# Shaping a nanobody against ribonuclease VapC

The target is ribonuclease VapC from Pseudomonadota.

Target sequence: MYLLDTNIISELRKGGRADPGVTAFFATLAAEDIYLSVLTIGEIRRGLENIRNRGDREQAARLEAWLDMVVADYADRILGFDLDCAQLWGRLMSPSPQHPIDKQIAAIALIYDLTVVTRNTEDFKSTGVRCINPFSPPLVT

Starting nanobody, numbered sequentially along the chain: QLQLVESGGGLVQAGGSMRLSCAASRNIEFGSVGWHRQAPGKQRELVAKIEVLLWDYADSVKGRFTISRDNTKNTVYLQMNSLKVEDTAVYYCAARVPYDGPLYWGQGTQVTVSS

Computed backbone of the complex, before any changes:
């Protein structure tokens, strides 16, 4: 059971141009193995509104249509940030307050016993949450 | 309103192949599309889908069936290989488009696999 970080969802939107490691990892999964957080939906909406606010209305509309379909397809697998998550998040934010959104996502994952799928596993290391980075290894040079 | 029309069904021998088509009445480029089937006396079940994040197949058809779409033709395909008698069913195309609520369904096409 997996909780997707925003960078994974952005990569999946690329379709056939997505990183081969990401594509291969998700080829082995069923839709019911995949969860999203409300924080991730909020981050995508923020990025979409940034695009709209700088005047790229056509791209903003395309991303908004895509986001509407994400919400529709995953309506019962978008996890909220409730009181239990908030208490755990408070523990994760002390003494080190860095990466507050990532720590909210980690709190959800820990409460629901999920593995976080992300490109940035380093941002989650202090939380004790299980993480996986499905991206292909960087070039060896 | 979105209208979906399936074609390509019929009778086929076990081990054979068949391709189903689903013509959409308007652009489905940003939509989620899929194929479902209903055997006699059974509930309708997912066969294959293309959603905005994932492609998925029922376990019983993995490696044998391939869903695809051609956005220039507003058409969804289901390539069915290595057909088995248990694949006999009415096959339905389904789609959802942005901002337009529930799934739309086609009328269905019969696929019969004889032994």
């Amino acid at each position: 059971m997996y909780l997707l970080d925003t960078n994974i969802i952005s990569e999946l939107r690329k379709g056939g141009r997505a990183d081969p490691g990401v594509t291969a990892f998700f080829a082995t999964l069923a839709a019911e193995d995949i969860y999203l957080s409300v924080l991730t939906i909020g981050e995508i909406r923020r990025g979409l509104e940034n695009i709209r606010n700088r005047g790229d209305r056509e791209q903003a509309a395309r991303l908004e249509a895509w986001l509407d379909m994400v919400v529709a397809d995953y309506a019962d697998r978008i996890l909220g940030f409730d009181l239990d998550c908030a208490q755990l998040w408070g523990r994760l934010m002390s003494p080190s307050p860095q990466h507050p959104i990532d720590k909210q996502i980690a709190a959800i994952a820990l409460i629901y016993d999920l593995t976080v799928v992300t490109r940035n596993t380093e941002d989650f290391k202090s939380t004790g949450v299980r993480c996986i980075n499905p991206f292909s290894p960087p070039l060896v040079t | 309103q979105l209208q979906l029309v399936e074609s390509g069904g019929g009778l086929v021998q076990a081990g054979g192949s068949m391709r189903l088509s689903c013509a959409a009445s308007r652009n489905i480029e940003f939509g989620s599309v899929g194929w479902h089937r209903q055997a006699p006396g059974k509930q309708r079940e997912l066969v294959a889908k293309i959603e905005v994040l994932l492609w998925d197949y029922a376990d019983s058809v993995k490696g044998r069936f391939t869903i695809s779409r051609d956005n220039t033709k507003n058409t969804v395909y289901l390539q069915m290989n290595s057909l088995k008698v248990e694949d006999t069913a009415v096959y339905y195309c389904a789609a959802r488009v942005p901002y337009d609520g529930p799934l739309y369904w086609g009328q269905g096409t019969q696929v019969t696999v004889s032994s």

Every complex here is a computer model, so both structures and binding outcomes are predicted rather than measured.

## Around the target's Asp73

Problem: The binder's Glu51, in CDR2, presses against the target's similarly charged Asp73. What does p.Glu51Gly do?

Solution: Predicted affinity is higher, and this candidate becomes the reference, the design that subsequent mutations are made from and compared with. Gly51 only grazes Asp73, while the binder's Val52 trades contact with target Trp66 for Asp73. Relief of charge repulsion is the likely benefit.

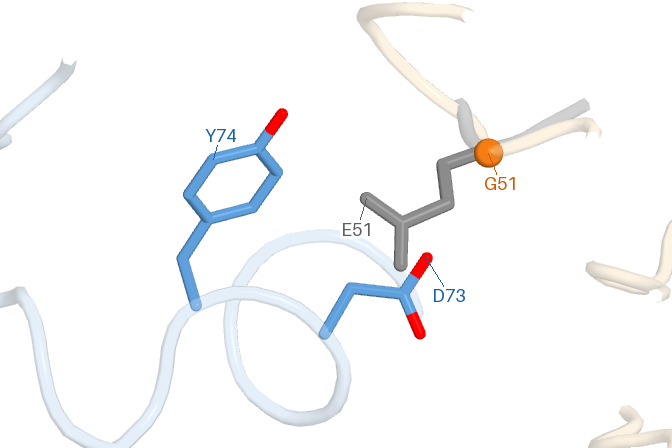
The p.Glu51Gly site, with the old residue in gray, the new one in orange, and target Asp73 and Tyr74 in blue. In every panel, a dashed line is a polar contact in that particular model; the text follows the consensus of the predictions, so the two can differ.

Problem: In CDR1, the binder's Ser32 hydrogen-bonds to target Asp73. How does p.Ser32Tyr fare?

Solution: It ranks worse. Tyr32 merely brushes target Met69, and Asp73 loses both the hydrogen bond and its salt bridge with binder Arg96. Tyrosine probably carries its hydroxyl too far out to stand in for serine.

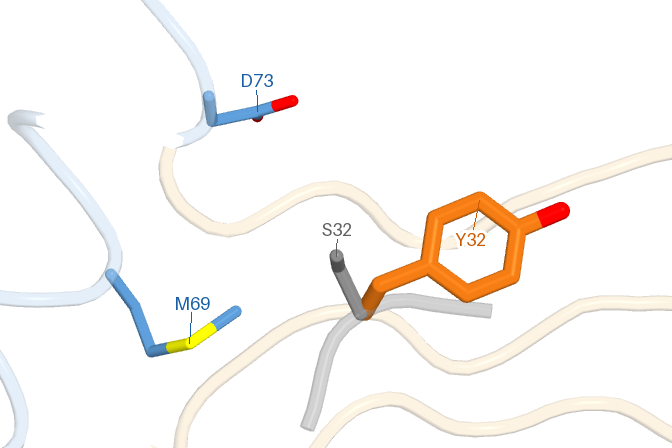
Mutation p.Ser32Tyr beside target Met69 and Asp73.

## CDR2 beside the target's Ala31

Problem: The binder's Asp56 rests against target Ala31. Does p.Asp56Ser matter?

Solution: Predicted affinity is essentially unchanged, and the reference stays. Ser56 hardly reaches Ala31, suggesting that neither this contact nor the charge contributes much.

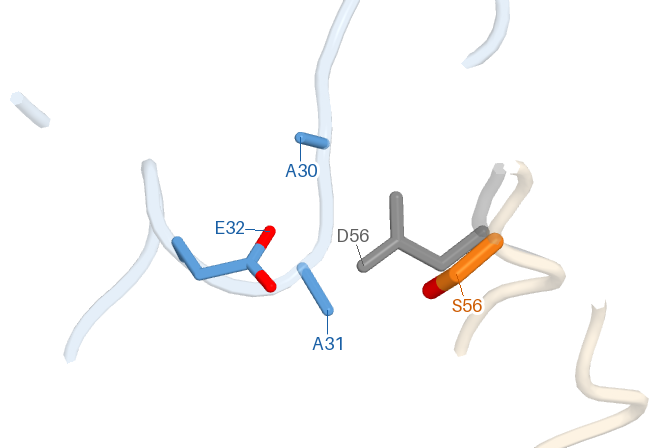
Mutation p.Asp56Ser near target Ala30, Ala31 and Glu32.

## Along the helix from Glu64 to Asp73

Problem: The binder's Tyr99, in CDR3, lies against target Glu64, Ala65 and Asp68. It hydrogen-bonds to the Ala65 backbone, and its own backbone bonds to Asp68. What follows from p.Tyr99Lys?

Solution: A large predicted loss follows. The binder cannot be placed reliably, so there are no new contacts to read. A flexible lysine may be a poor substitute for a broad ring lying against a helix.

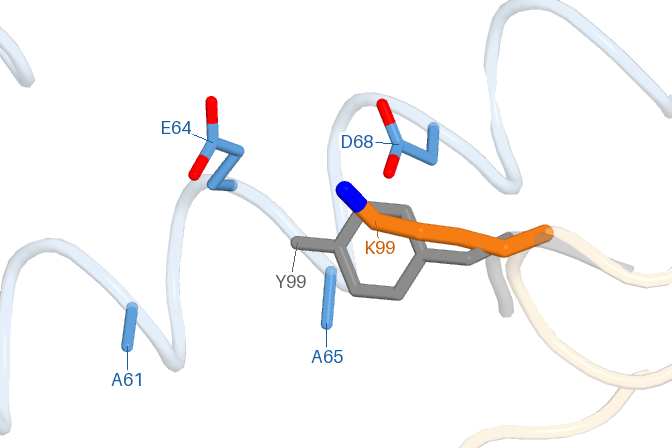
Mutation p.Tyr99Lys with target Ala61, Glu64, Ala65 and Asp68.

Problem: What if p.Tyr99Asp puts a negative charge where that ring meets target Glu64, Ala65 and Asp68?

Solution: This candidate ranks far worse, and its binding position is uncertain. Aspartate presumably gives up the ring's packing, and the two target acids may also repel it.

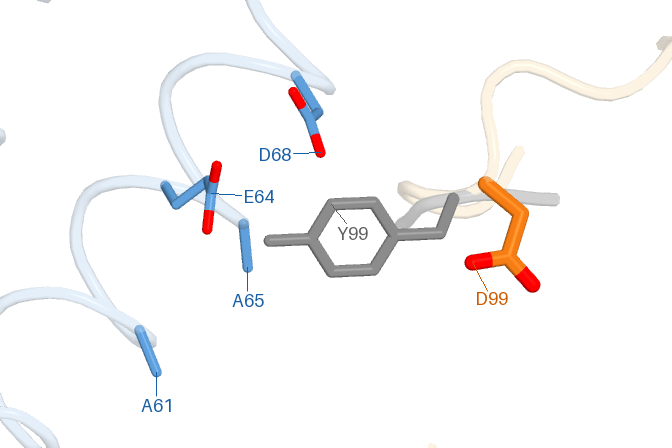
Mutation p.Tyr99Asp with target Ala61, Glu64, Ala65 and Asp68.

Problem: Binder Val52 touches target Met69, Val70 and Asp73. Binder Arg96 touches Met69 and Ala72 and forms a salt bridge with Asp73. How do p.Val52Ile and p.Arg96Glu perform together?

Solution: Predicted affinity is far lower, with no dependable model of the complex. Reversing the charge opposite Asp73 is a plausible cause, but the pair does not separate that from the bulkier isoleucine.

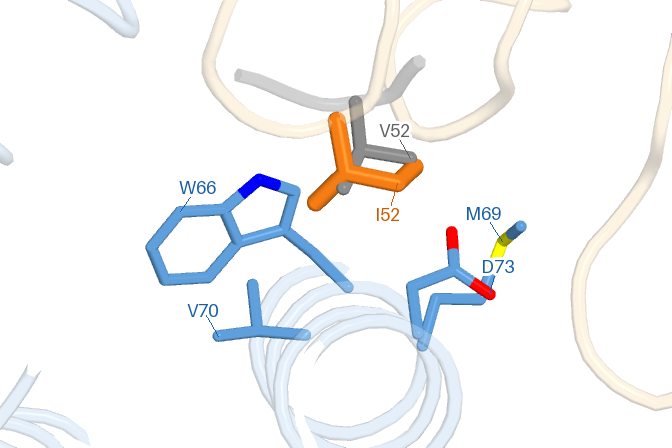
One mutation of the pair, p.Val52Ile, with target Trp66, Met69, Val70 and Asp73.

Problem: With p.Tyr99Ala, a neutral methyl group replaces the ring that contacts target Glu64, Ala65 and Asp68. What is the effect?

Solution: It is expected to hurt badly, and no trustworthy arrangement emerges. Positive, negative and small neutral replacements all rank far below tyrosine, which points to the missing ring and its hydrogen bond more than to charge.

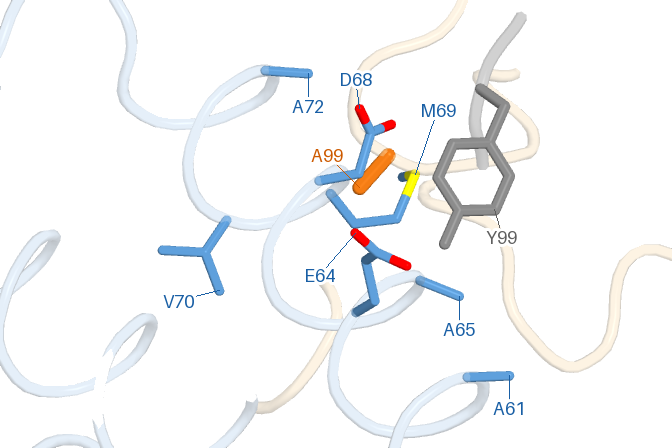
The p.Tyr99Ala variant laid onto the reference's pose, with target residues including Glu64, Ala65 and Asp68.

Problem: The binder's Val52 sits among target Met69, Val70 and Asp73. Where does p.Val52Arg rank?

Solution: It ranks far worse, leaving the binder's placement unresolved. Although arginine could pair with Asp73, it is probably too long and polar for this partly hydrophobic spot.

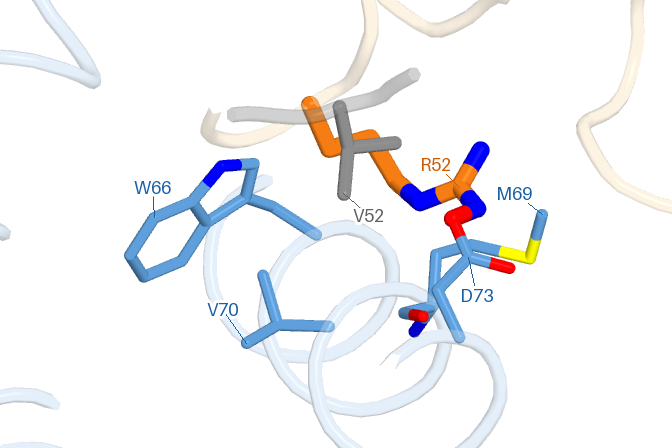
Mutation p.Val52Arg with target Trp66, Met69, Val70 and Asp73.

## CDR2 and the hydrophobic patch

Problem: The binder's Leu54 nestles against target Phe26 and Ile34. What comes of p.Leu54Tyr?

Solution: The result is a predicted loss. Tyr54 instead contacts target Ala31 and Tyr74 and hydrogen-bonds to Arg77. These contacts apparently do not repay leaving the original hydrophobic partners.

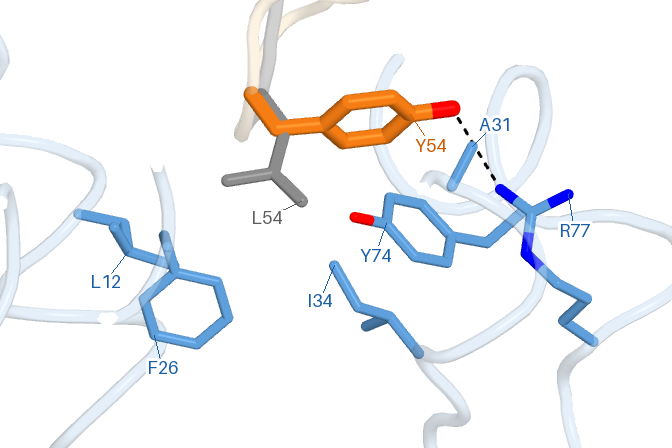
Mutation p.Leu54Tyr among target Phe26, Ala31, Ile34, Tyr74 and Arg77.

Problem: Next door, binder Leu53 leans on target Val70 and Tyr74. How does p.Leu53Val compare?

Solution: Predicted affinity is lower. Val53 keeps both partners and adds target Leu12, but binder Val52 loses touch with Asp73. The contacts do not clearly explain the result, though a shorter side chain may fill the space less well.

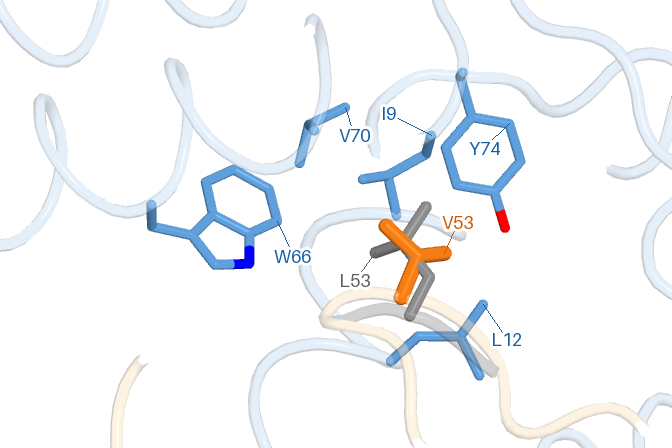
Mutation p.Leu53Val near target Leu12, Val70 and Tyr74.

Problem: Binder Val52 contacts target Met69, Val70 and Asp73. What happens when p.Val52Pro closes a ring onto the backbone?

Solution: It is expected to help, and this candidate becomes the reference. Pro52 keeps those contacts and adds a backbone hydrogen bond to target Trp66. Proline restricts backbone motion, so it may hold CDR2 in a shape that suits the helix.

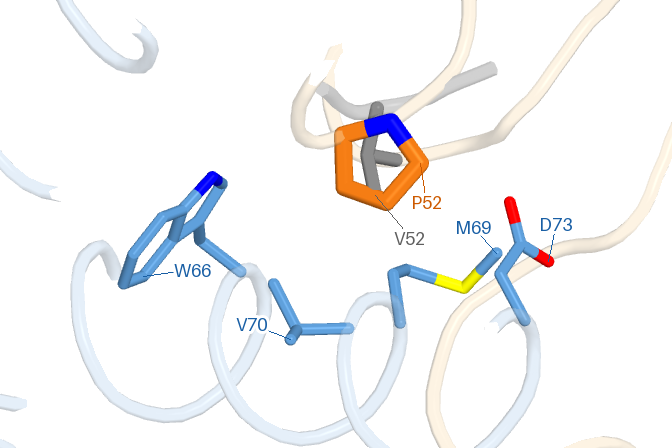
Mutation p.Val52Pro against target Trp66, Met69, Val70 and Asp73.

Problem: In this reference, binder Leu54 touches target Leu12, Phe26 and Ile34, while binder Trp55 makes no consistent target contact. What do p.Leu54Ile and p.Trp55Ile do together?

Solution: They bring a predicted gain, and both join the reference. Ile54 keeps Phe26 and Ile34 and exchanges Leu12 for target Ala30 and Ala31. Ile55 also lacks a regular partner, and binder Leu53 loses contact with target Trp66. Isoleucine may fit the patch better at 54, or reshape the loop from 55, so neither mutation can be credited alone.

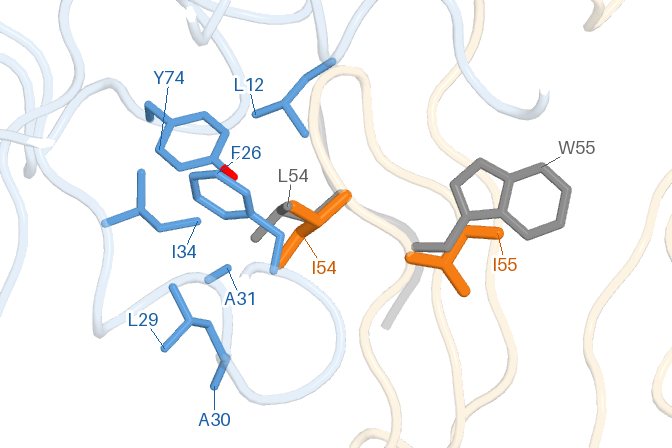
Mutations p.Leu54Ile and p.Trp55Ile near target Leu12, Phe26, Ala30, Ala31 and Ile34.

## Across the CDR2 and CDR3 contacts

Problem: Binder Leu53 now meets target Leu36, Val70 and Tyr74, while binder Arg96 touches Met69 and pairs with Asp73. How does p.Leu53Val with p.Arg96Asp rank?

Solution: It ranks far worse, without a reliable binding geometry. Valine alone lowered predicted affinity in an earlier reference, and an acid facing Asp73 probably adds to the cost.

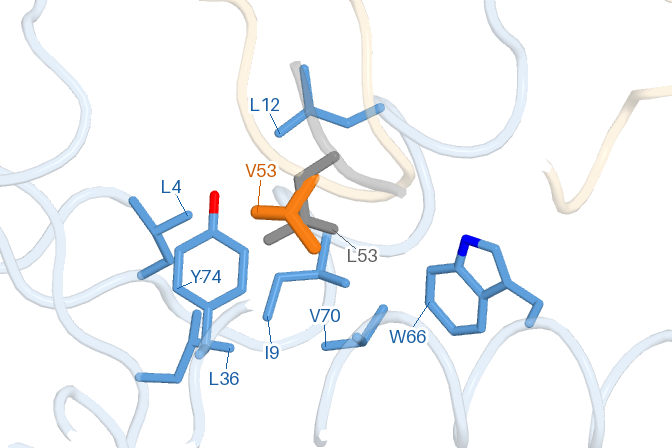
One mutation of the pair, p.Leu53Val, with target residues including Leu36, Val70 and Tyr74.

Problem: Binder Pro52 has its backbone bond to target Trp66 and touches Met69, Val70 and Asp73. Binder Leu53 contacts Leu36, Val70 and Tyr74. What results from p.Pro52Val plus p.Leu53Phe?

Solution: Predicted affinity is much lower. Phe53 additionally reaches target Ile9 and Leu12, while Val52 adds packing against Trp66 and Tyr74 and makes its backbone bond to Asp73 instead. However, binder Phe30 loses contact with target Ala65, and binder Ser32 loses its bond to Asp73. The larger ring, the loss of proline or both may shift the binder.

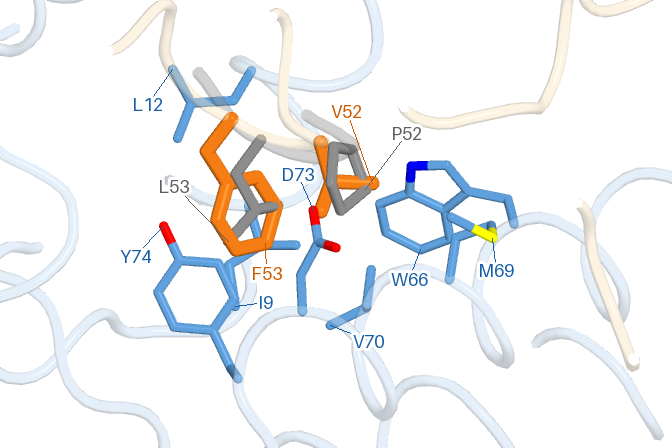
Mutations p.Pro52Val and p.Leu53Phe with target Ile9, Leu12, Trp66, Val70, Asp73 and Tyr74.

Problem: In CDR3, binder Arg96 touches target Met69 and bridges to Asp73, and binder Pro98 rests on Ala65 and Met69. What about p.Arg96Gln with p.Pro98His?

Solution: The predicted loss is large. Both new residues only skim Met69, and binder Tyr99 loses its packing with target Glu64 and Ala65, along with its bond to the Ala65 backbone. The salt bridge is gone and CDR3 seems to loosen, though each mutation's share is unknown.

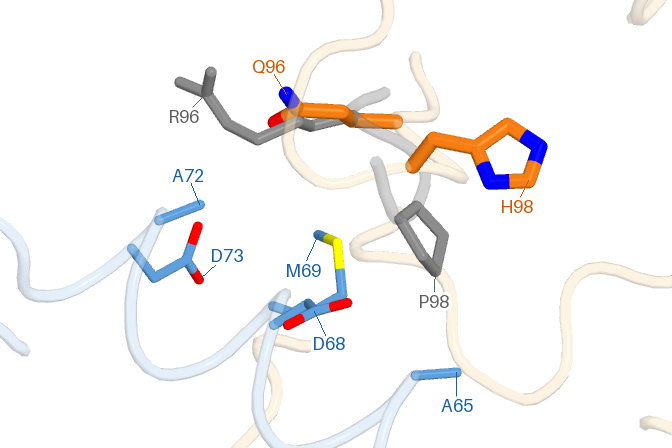
Mutations p.Arg96Gln and p.Pro98His beside target Ala65, Met69 and Asp73.

## What VapC wants from a binder

The best design carries p.Glu51Gly, p.Val52Pro, p.Leu54Ile and p.Trp55Ile. It ranks far better than the start, and its interface is modelled with confidence.

Final sequence: QLQLVESGGGLVQAGGSMRLSCAASRNIEFGSVGWHRQAPGKQRELVAKIGPLIIDYADSVKGRFTISRDNTKNTVYLQMNSLKVEDTAVYYCAARVPYDGPLYWGQGTQVTVSS

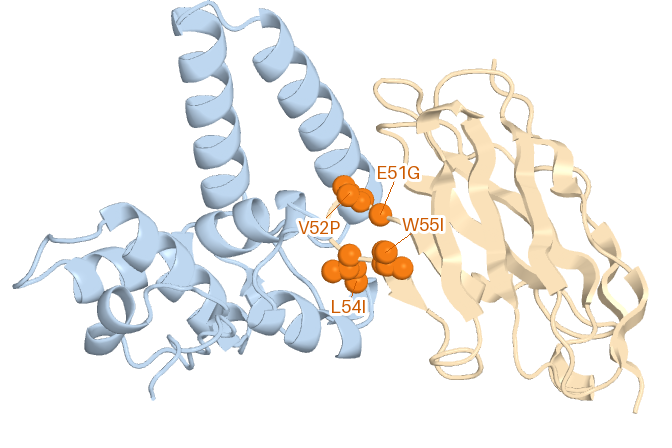
The whole final complex, with the target in pale blue, the binder in pale orange and side chains that differ from the start as orange spheres.

The predictions favor surrounding target Asp73 with complementary binder residues: a small hydrogen-bond donor at Ser32, salt bridges from Lys49 and Arg96, and glycine rather than an acid at 51. Along the same helix, they favor the binder's aromatic Tyr99, with Pro98 and Phe30 also providing packing.

In CDR2, they favor compact proline at 52, leucine at 53 against target Leu36, Val70 and Tyr74, and a branched hydrophobic residue at 54 against Phe26 and Ile34. Binder position 56 appears more forgiving.

The predictions argue against acids facing Asp73, tyrosine at 32 or 54, arginine at 52, valine at 53 and removing the ring at 99. Arg96 also looks worth keeping, although it is only ever changed alongside another residue.